Researcher: The target is an esterase from Ferrovibrio: MLHRIKEFFFPPAVSTRAELQAFMTGEAAYLAQKTVIGYCRVKTMLDYEKLLTEAPFHDGHEICRWEAYASTLGDIIIMTESWLRPETPDARRRLADSLAGLYPLILNESVPVHRQNWADAIAAFNARYAQTHLEAALPPELIVTGSAALIHELVPIADRLKRNDREVILGDLRLHILAAHASMLKRFDRDALVTALMH

The starting binder is a nanobody: EVQLVESGGGLVQPGGSLTLSCAASGSTSSIEKTAWYRQAPGKKRELVAGIDKKGKSVYMDSVKGRFTISRDNAKNSVYLQMNSLRAEDTAVYYCAAKVKEWIGALRDYWGQGTLVTVSS

Predicted complex (target, then binder):
């Protein structure tokens, strides 16, 4: 039936608001997971899987991963805004407002057990994002600095063991957002997306 | 994270057969659906066949009865058996996977493609 065929649709381009929402969700989840798990595995070596069965490490790991997801989602939205910018100030503002609406929409699809809601994260993103369309577009590698600092703070690794590792985490995040940026350049139908986002 | 590598493309005569392979590596247990797409020159990429985690398959009408999609879980591979090939089957064939990431987010992965040419 037609509905079953749609289950196998893999759109090669990102052209609609729904496709953009799926792209942003997937890339933010990937950045957060890859960075947090990668760093924790390096620092715990052969003990990683065992430590995940122990509440202090498990709970800290999950808190870090979820908070990183909320932070990297903001990074992905800023990356997208920077690339999609229209030429006129009014169009930039309208596009930026439309993109900002995706943050709570995506984030509220899942609320982790350590949170009652995302209200404070949404407020922080809105404060961070409010003037972005008025400022020079940032290259992707500069966007993730805050997320690197957050992950460094929250990873369940003893302070003495992670003391000098902010740059390692930042370098890893930079690699991942550059890959997301390359995917955006390859897959986004810019004109279709701007049209879909501007109504 | 998942990587997909296609193989098995080549030149065949009309009426001939080919088997395409899509080898998956990485978090292969998280693959929910795998599909073959194709793109002929100057045309849009189109779905050819798909298979889900439970082995349920779908086909576009023009290949139904000629092509068979199958999965070998031991080899982490999906196959497209193409029989009774026609000139209009000439295209680059792409493997794609829908992967359930952390938090239940679906992420699409694509291979680089393999060329199938059906020509006398």
């Amino acid at each position: 039936m037609l509905h079953r065929i749609k289950e196998f649709f893999f759109p090669p381009a990102v052209s609609t608001r729904a496709e953009l929402q799926a792209f942003m969700t997937g890339e933010a989840a990937y950045l957060a997971q890859k960075t947090v798990i990668g760093y924790c595995r390096v620092k715990t070596m052969l003990d990683y899987e065992k430590l995940l069965t122990e509440a202090p490490f498990h709970d800290g790991h999950e808190i870090c991963r979820w908070e990183a997801y909320a932070s990297t989602l903001g990074d992905i939205i800023i990356m997208t805004e920077s690339w999609l910018r229209p030429e006129t100030p009014d169009a930039r503002r309208r596009l930026a407002d439309s993109l900002a609406g995706l943050y709570p929409l995506i984030l509220n699809e899942s609320v982790p057990v350590h949170r009652q809601n995302w209200a404070d994260a949404i407020a922080a993103f809105n404060a961070r994002y409010a003037q972005t369309h008025l400022e020079a577009a940032l290259p992707p590698e500069l966007i993730v600095t805050g997320s690197a600092a957050l992950i460094h703070e929250l990873v369940p690794i003893a302070d003495r063991l992670k003391r000098n590792d902010r740059e390692v985490i930042l370098g890893d995040l930079r690699l991942h957002i550059l890959a997301a940026h390359a995917s955006m350049l390859k897959r986004f139908d810019r004109d279709a997306l701007v049209t879909a986002l501007m109504h | 994270e998942v990587q997909l590598v296609e193989s098995g493309g080549g030149l065949v005569q009309p009426g001939g057969s080919l088997t395409l392979s899509c080898a998956a590596s990485g978090s292969t247990s998280s693959i929910e659906k795998t599909a073959w797409y194709r793109q002929a020159p100057g045309k849009k990429r189109e779905l050819v066949a798909g298979i889900d985690k439970k082995g349920k398959s779908v086909y576009m009408d023009s290949v139904k009865g000629r092509f068979t999609i199958s999965r070998d879980n031991a080899k982490n591979s999906v196959y497209l058996q193409m029989n009774s090939l026609r000139a209009e089957d000439t295209a680059v064939y792409y493997c794609a996977a829908k992967v359930k990431e952390w938090i239940g987010a679906l992420r699409d992965y694509w291979g680089q493609g393999t060329l199938v040419t059906v020509s006398s």

How does it sit?

Modeller: All structures and effects here are computed predictions of the interface, not measurements. Numbering runs sequentially along each chain.

The binder's CDR3 rests W102 and I103 against target helices around A29, W66 and Y69, while its R107 pairs with target E27. Framework and CDR residues together surround target F8 and F10, where a helix gives way to a loop.

Researcher: What does the first round, K33->V + Y109->I, do to the binder?

Modeller: K33 in CDR1 lies against target E7 and F8, and Y109 in CDR3 grazes target Y30. Predicted affinity decreases. No reliable pose emerges, and the two swaps' effects cannot be separated.

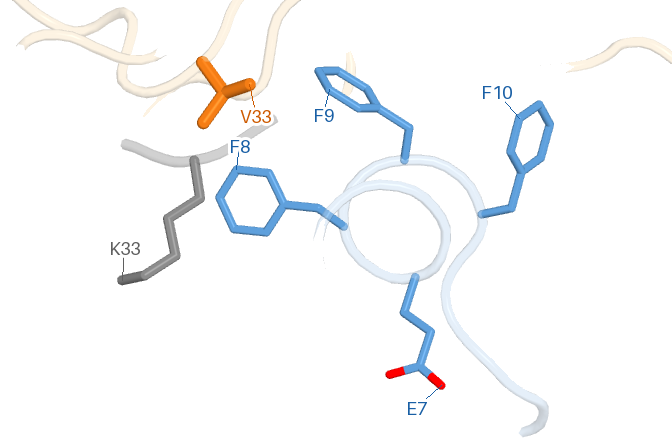
K33->V near target E7, F8 and F10, with the old side chain gray, the new one orange and target residues blue. Throughout, dashed lines are the polar contacts of just the one model drawn; the discussion ignores those that don't recur across predictions.

Researcher: And G50->Y + A96->I?

Modeller: G50 in CDR2 brushes target F8, while A96 in CDR3 meets target F10. The pair is predicted to weaken binding. Placement is uncertain, though larger side chains may crowd those phenylalanines.

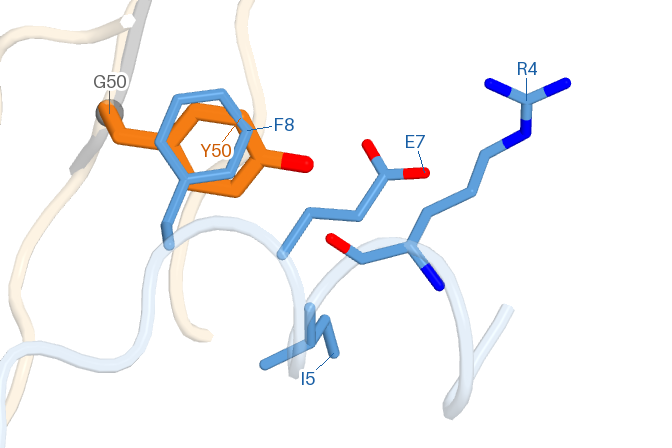
G50->Y, overlaid on the earlier pose, near target R4 and F8.

Researcher: What about K54->D + K56->S in CDR2?

Modeller: K54 has no lasting contact, and K56 sits near the like-charged target R4. The swaps are predicted to be harmless but no help, so the start stays. S56 skims R4, and salt bridges form from binder K33 and D52 to target E7 and R4, respectively. These contacts do not explain the flat result.

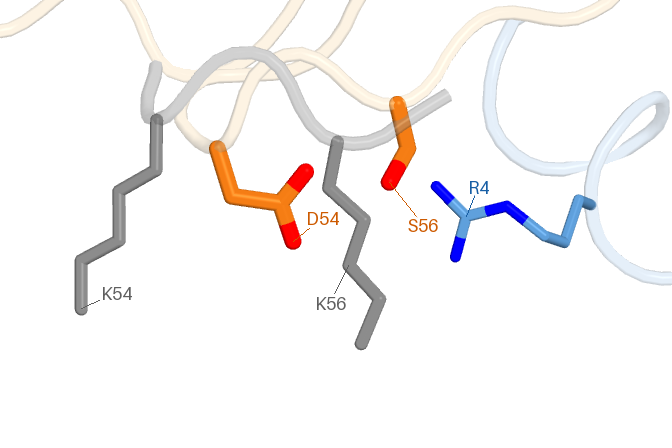
K54->D + K56->S with target R4.

Researcher: How does W102->E + R107->Y fare?

Modeller: W102 contacts target A29, Q33, R65, W66 and Y69, while R107 bridges to target E27 and leans on Y30. Predicted affinity decreases sharply, with no dependable pose. Losing the broad aromatic contact, the charge pair or both could be responsible.

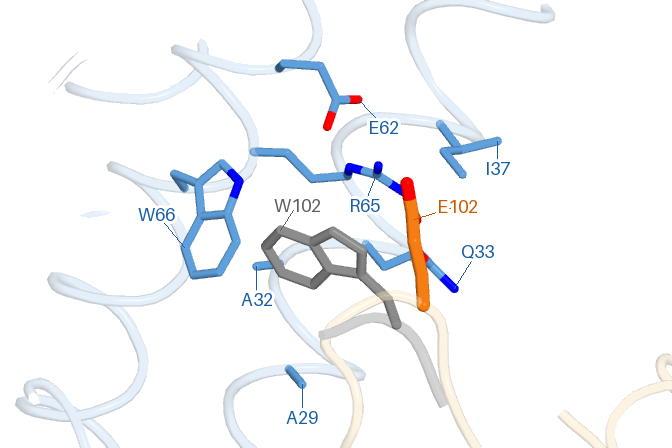
W102->E, overlaid on the earlier pose, near target A29, Q33, R65 and W66.

Researcher: And T34->L in CDR1?

Modeller: T34 only grazes target F8. Predicted affinity is essentially unchanged, and the swap is not kept. Leucine makes the same marginal contact, which probably explains why.

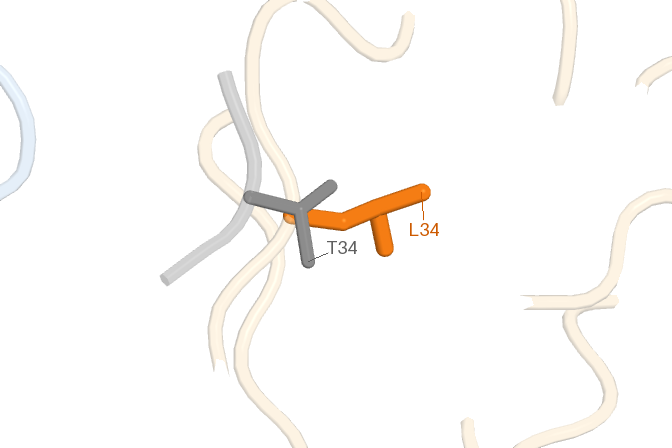
T34->L, with no target residue close enough to show.

Researcher: What happens with D108->W in CDR3?

Modeller: D108 rests against target F10. The predicted effect is negative. Tryptophan reaches target F10 and P11, but binder A35 loses F10 and binder Y37 loses its hydrogen bond to the target F8 backbone. The large ring may unsettle its neighbours.

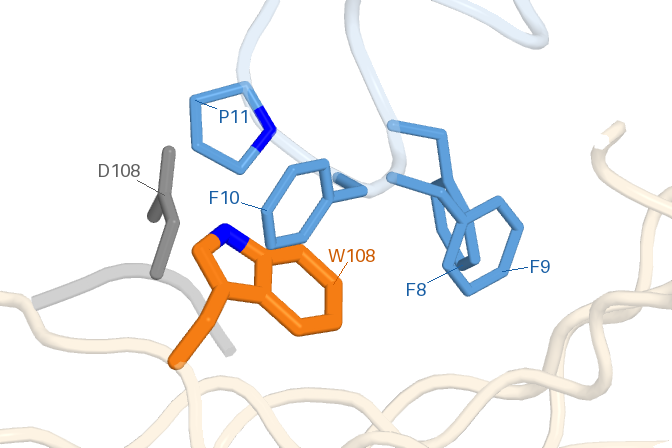
D108->W beside target F8, F9, F10 and P11.

Researcher: And A96->D + E101->T, both in CDR3?

Modeller: A96 touches target F10, and E101 brushes target Q33. Predicted affinity increases, making this the best design so far. The pose shifts: T101 settles on target A29, D96 has no steady partner, and binder K33 hydrogen-bonds to the target F8 backbone. This round alone cannot divide the credit.

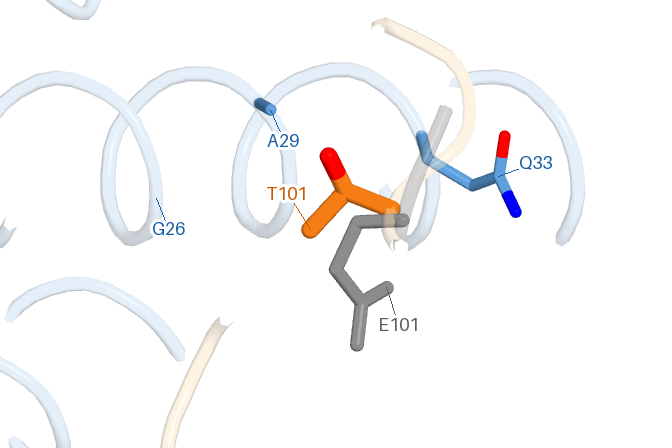
E101->T near target G26, A29 and Q33.

Researcher: What does T101->E do on that design?

Modeller: It replaces the threonine on target A29 while keeping D96. This is expected to reduce affinity greatly. Glutamate only skims target A29 and Q33, and binder A35 and K98 lose target F9. Threonine evidently matters in this background, perhaps because a compact, uncharged side chain fits better against alanine.

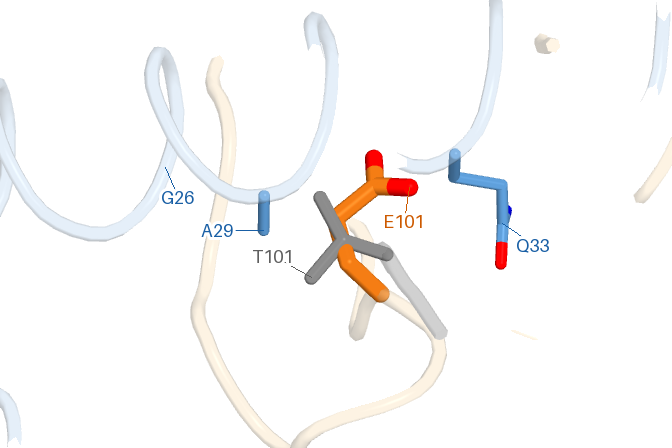
T101->E near target G26, A29 and Q33.

Researcher: How about K56->V + R107->N?

Modeller: K56 now lies on target F8, and R107 contacts target G26, E27 and Y30. The predicted effect is strongly negative, and the pose is unresolved. Asparagine cannot keep the E27 salt bridge, a plausible cause, although V56 may contribute.

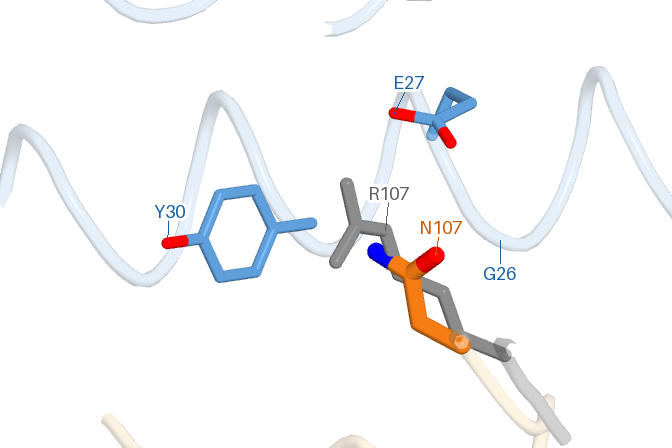
R107->N near target G26, E27 and Y30.

Researcher: And T101->E + G104->F?

Modeller: T101 sits on target A29, while G104, also in CDR3, has no stable contact. Predicted affinity decreases steeply, with no trustworthy pose. T101->E alone does likewise, so the phenylalanine's role is unclear.

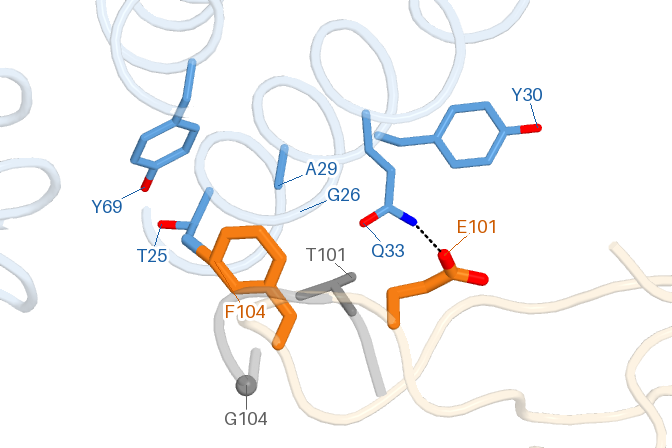
T101->E + G104->F near target A29, Y30, Q33 and Y69.

Researcher: What about T101->E + D108->Y?

Modeller: T101 meets target A29, and in this pose D108 forms a salt bridge with target R187. The pair is predicted to strengthen binding, and both swaps carry forward. The binder shifts again, laying Y108 across target F10, P11 and P12. Its K33 pairs with target E7, and E101 just grazes target Y30.

Since T101->E alone is unfavorable, the credit points to tyrosine, whose ring probably suits the phenylalanine and prolines. Aromaticity alone seems insufficient, given tryptophan's result, although that comes from a different background.

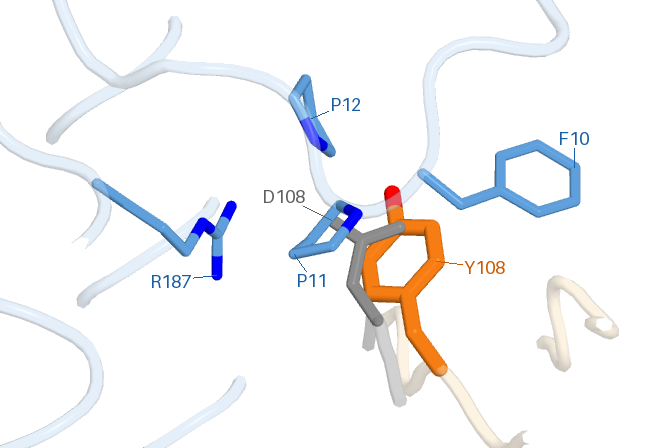
D108->Y with target F10, P11, P12 and R187.

Researcher: And K56->D?

Modeller: K56 now barely reaches target R4. The swap is expected to enhance affinity and joins the best design so far. D56 forms a salt bridge with R4. Because the earlier round with neutral serine brings no gain, attraction may matter more than simply removing repulsion.

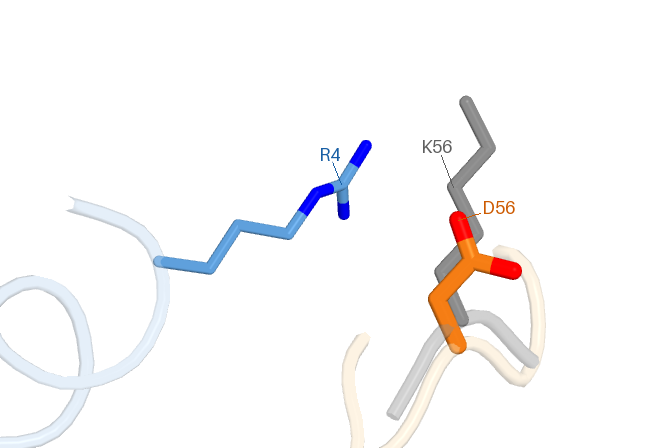
K56->D beside target R4.

Researcher: What comes of I103->W + R107->W?

Modeller: I103 nestles against target A29, W66 and Y69, and R107 engages target E27 and Y30. The pair is predicted to be very harmful. No clear pose results, leaving crowding at 103 and the lost charge at 107 as possible causes.

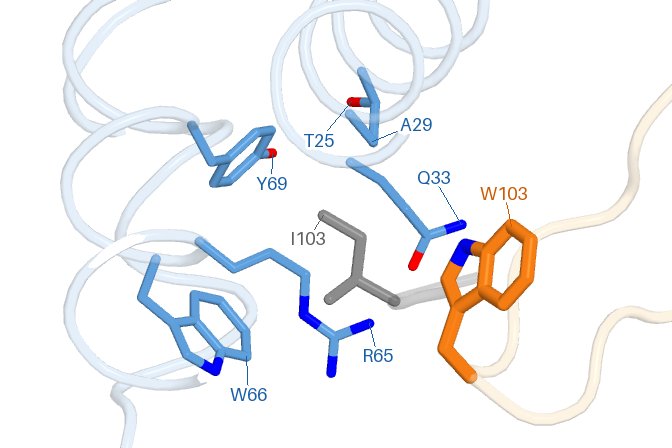
I103->W, overlaid on the earlier pose, near target A29, W66 and Y69.

Researcher: And I103->N?

Modeller: This replaces the same isoleucine against target A29, W66 and Y69. Predicted affinity decreases markedly. Asparagine retains only W66, suggesting that a polar amide poorly matches this hydrophobic patch.

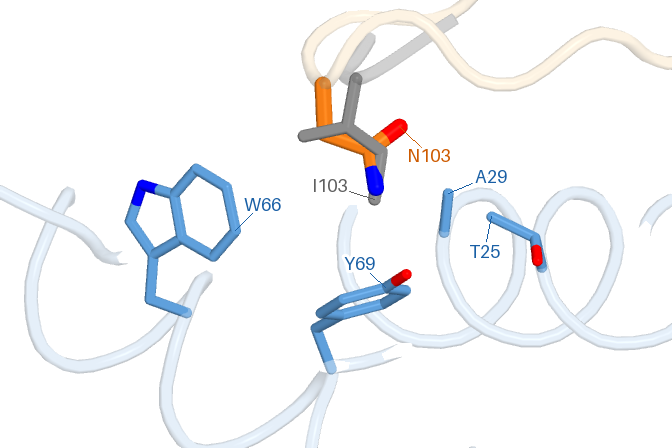
I103->N near target T25, A29, W66 and Y69.

Researcher: How does W102->M do?

Modeller: W102 spans the target helices, from A29 and Q33 to R65, W66 and Y69. The swap is predicted to weaken binding severely. There is no reliable pose to inspect, but flexible methionine, though hydrophobic, probably cannot replace the broad, flat ring.

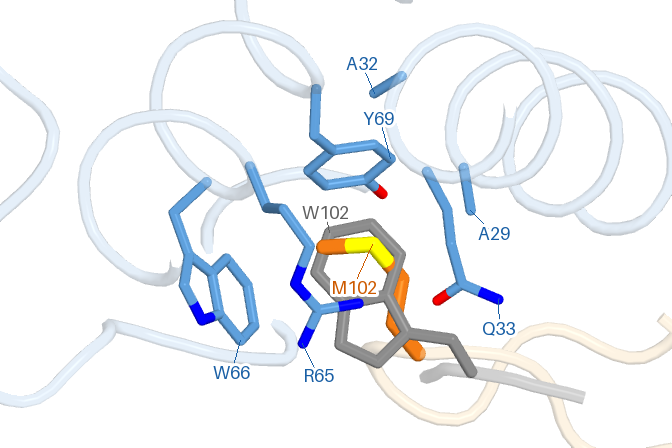
W102->M near target A29, Q33, R65, W66 and Y69.

Researcher: What about I103->L + Y108->D?

Modeller: I103 touches target A29, W66 and Y69, while Y108 covers target F10, P11 and P12. The predicted effect is heavily negative. Leucine keeps isoleucine's partners, whereas D108 holds no steady contact. That suggests the lost tyrosine is the larger cost, although leucine is not tested alone.

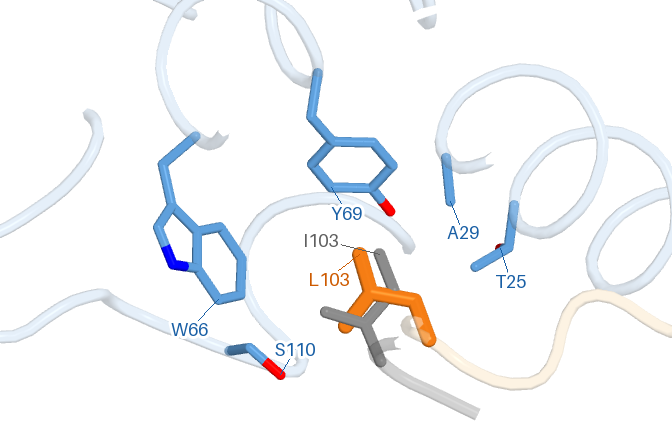
I103->L near target A29, W66 and Y69.

Researcher: And T34->M + W102->M?

Modeller: T34 brushes target F8, and W102 covers the helical patch around target W66. The pair is expected to reduce affinity substantially, and placement is uncertain. W102->M by itself could account for this.

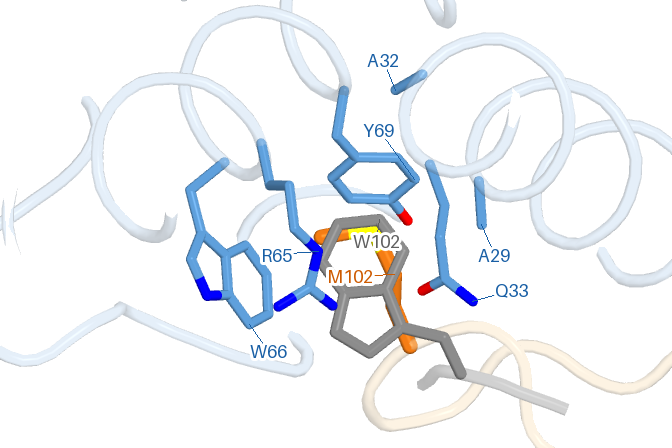
W102->M beside target A29, Q33, W66 and Y69.

Researcher: Which design ranks highest overall?

Modeller: The one carrying K56->D + A96->D + D108->Y, with E101 as in the start. Its predicted affinity is far above the starting design's, and its interface is confidently modelled: EVQLVESGGGLVQPGGSLTLSCAASGSTSSIEKTAWYRQAPGKKRELVAGIDKKGDSVYMDSVKGRFTISRDNAKNSVYLQMNSLRAEDTAVYYCDAKVKEWIGALRYYWGQGTLVTVSS

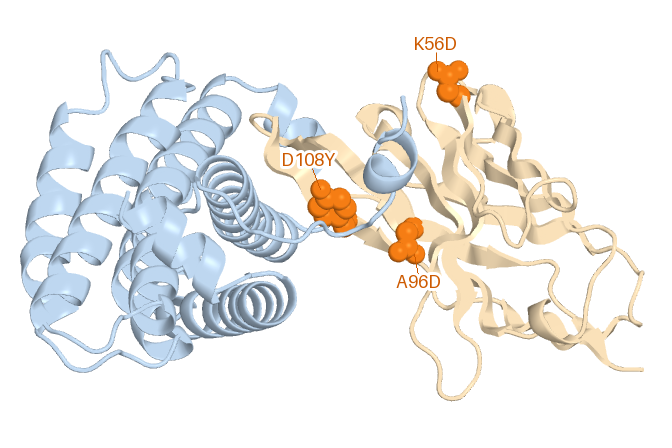
The final complex, with the target pale blue, the binder pale orange and side chains that differ from the start as orange spheres.

Researcher: What does this target want from a binder?

Modeller: The predictions favor tryptophan at binder position 102 and a branched hydrophobic side chain, isoleucine, at 103 against the target helices. They also favor tyrosine at 108 across target F10, P11 and P12, with binder Y37 hydrogen-bonding to the target backbone nearby.

Complementary charges flank these contacts: binder D56 with target R4, binder K33 with target E7, and binder R107 with target E27. Of these, only D56 is tested by a single swap. D96 is retained, but its own contribution is unresolved.

The predictions disfavor methionine at 102, a polar amide at 103 and, in the starting background, tryptophan at 108. Paired swaps also suggest caution about replacing R107 or adding bulk at 50 and 96.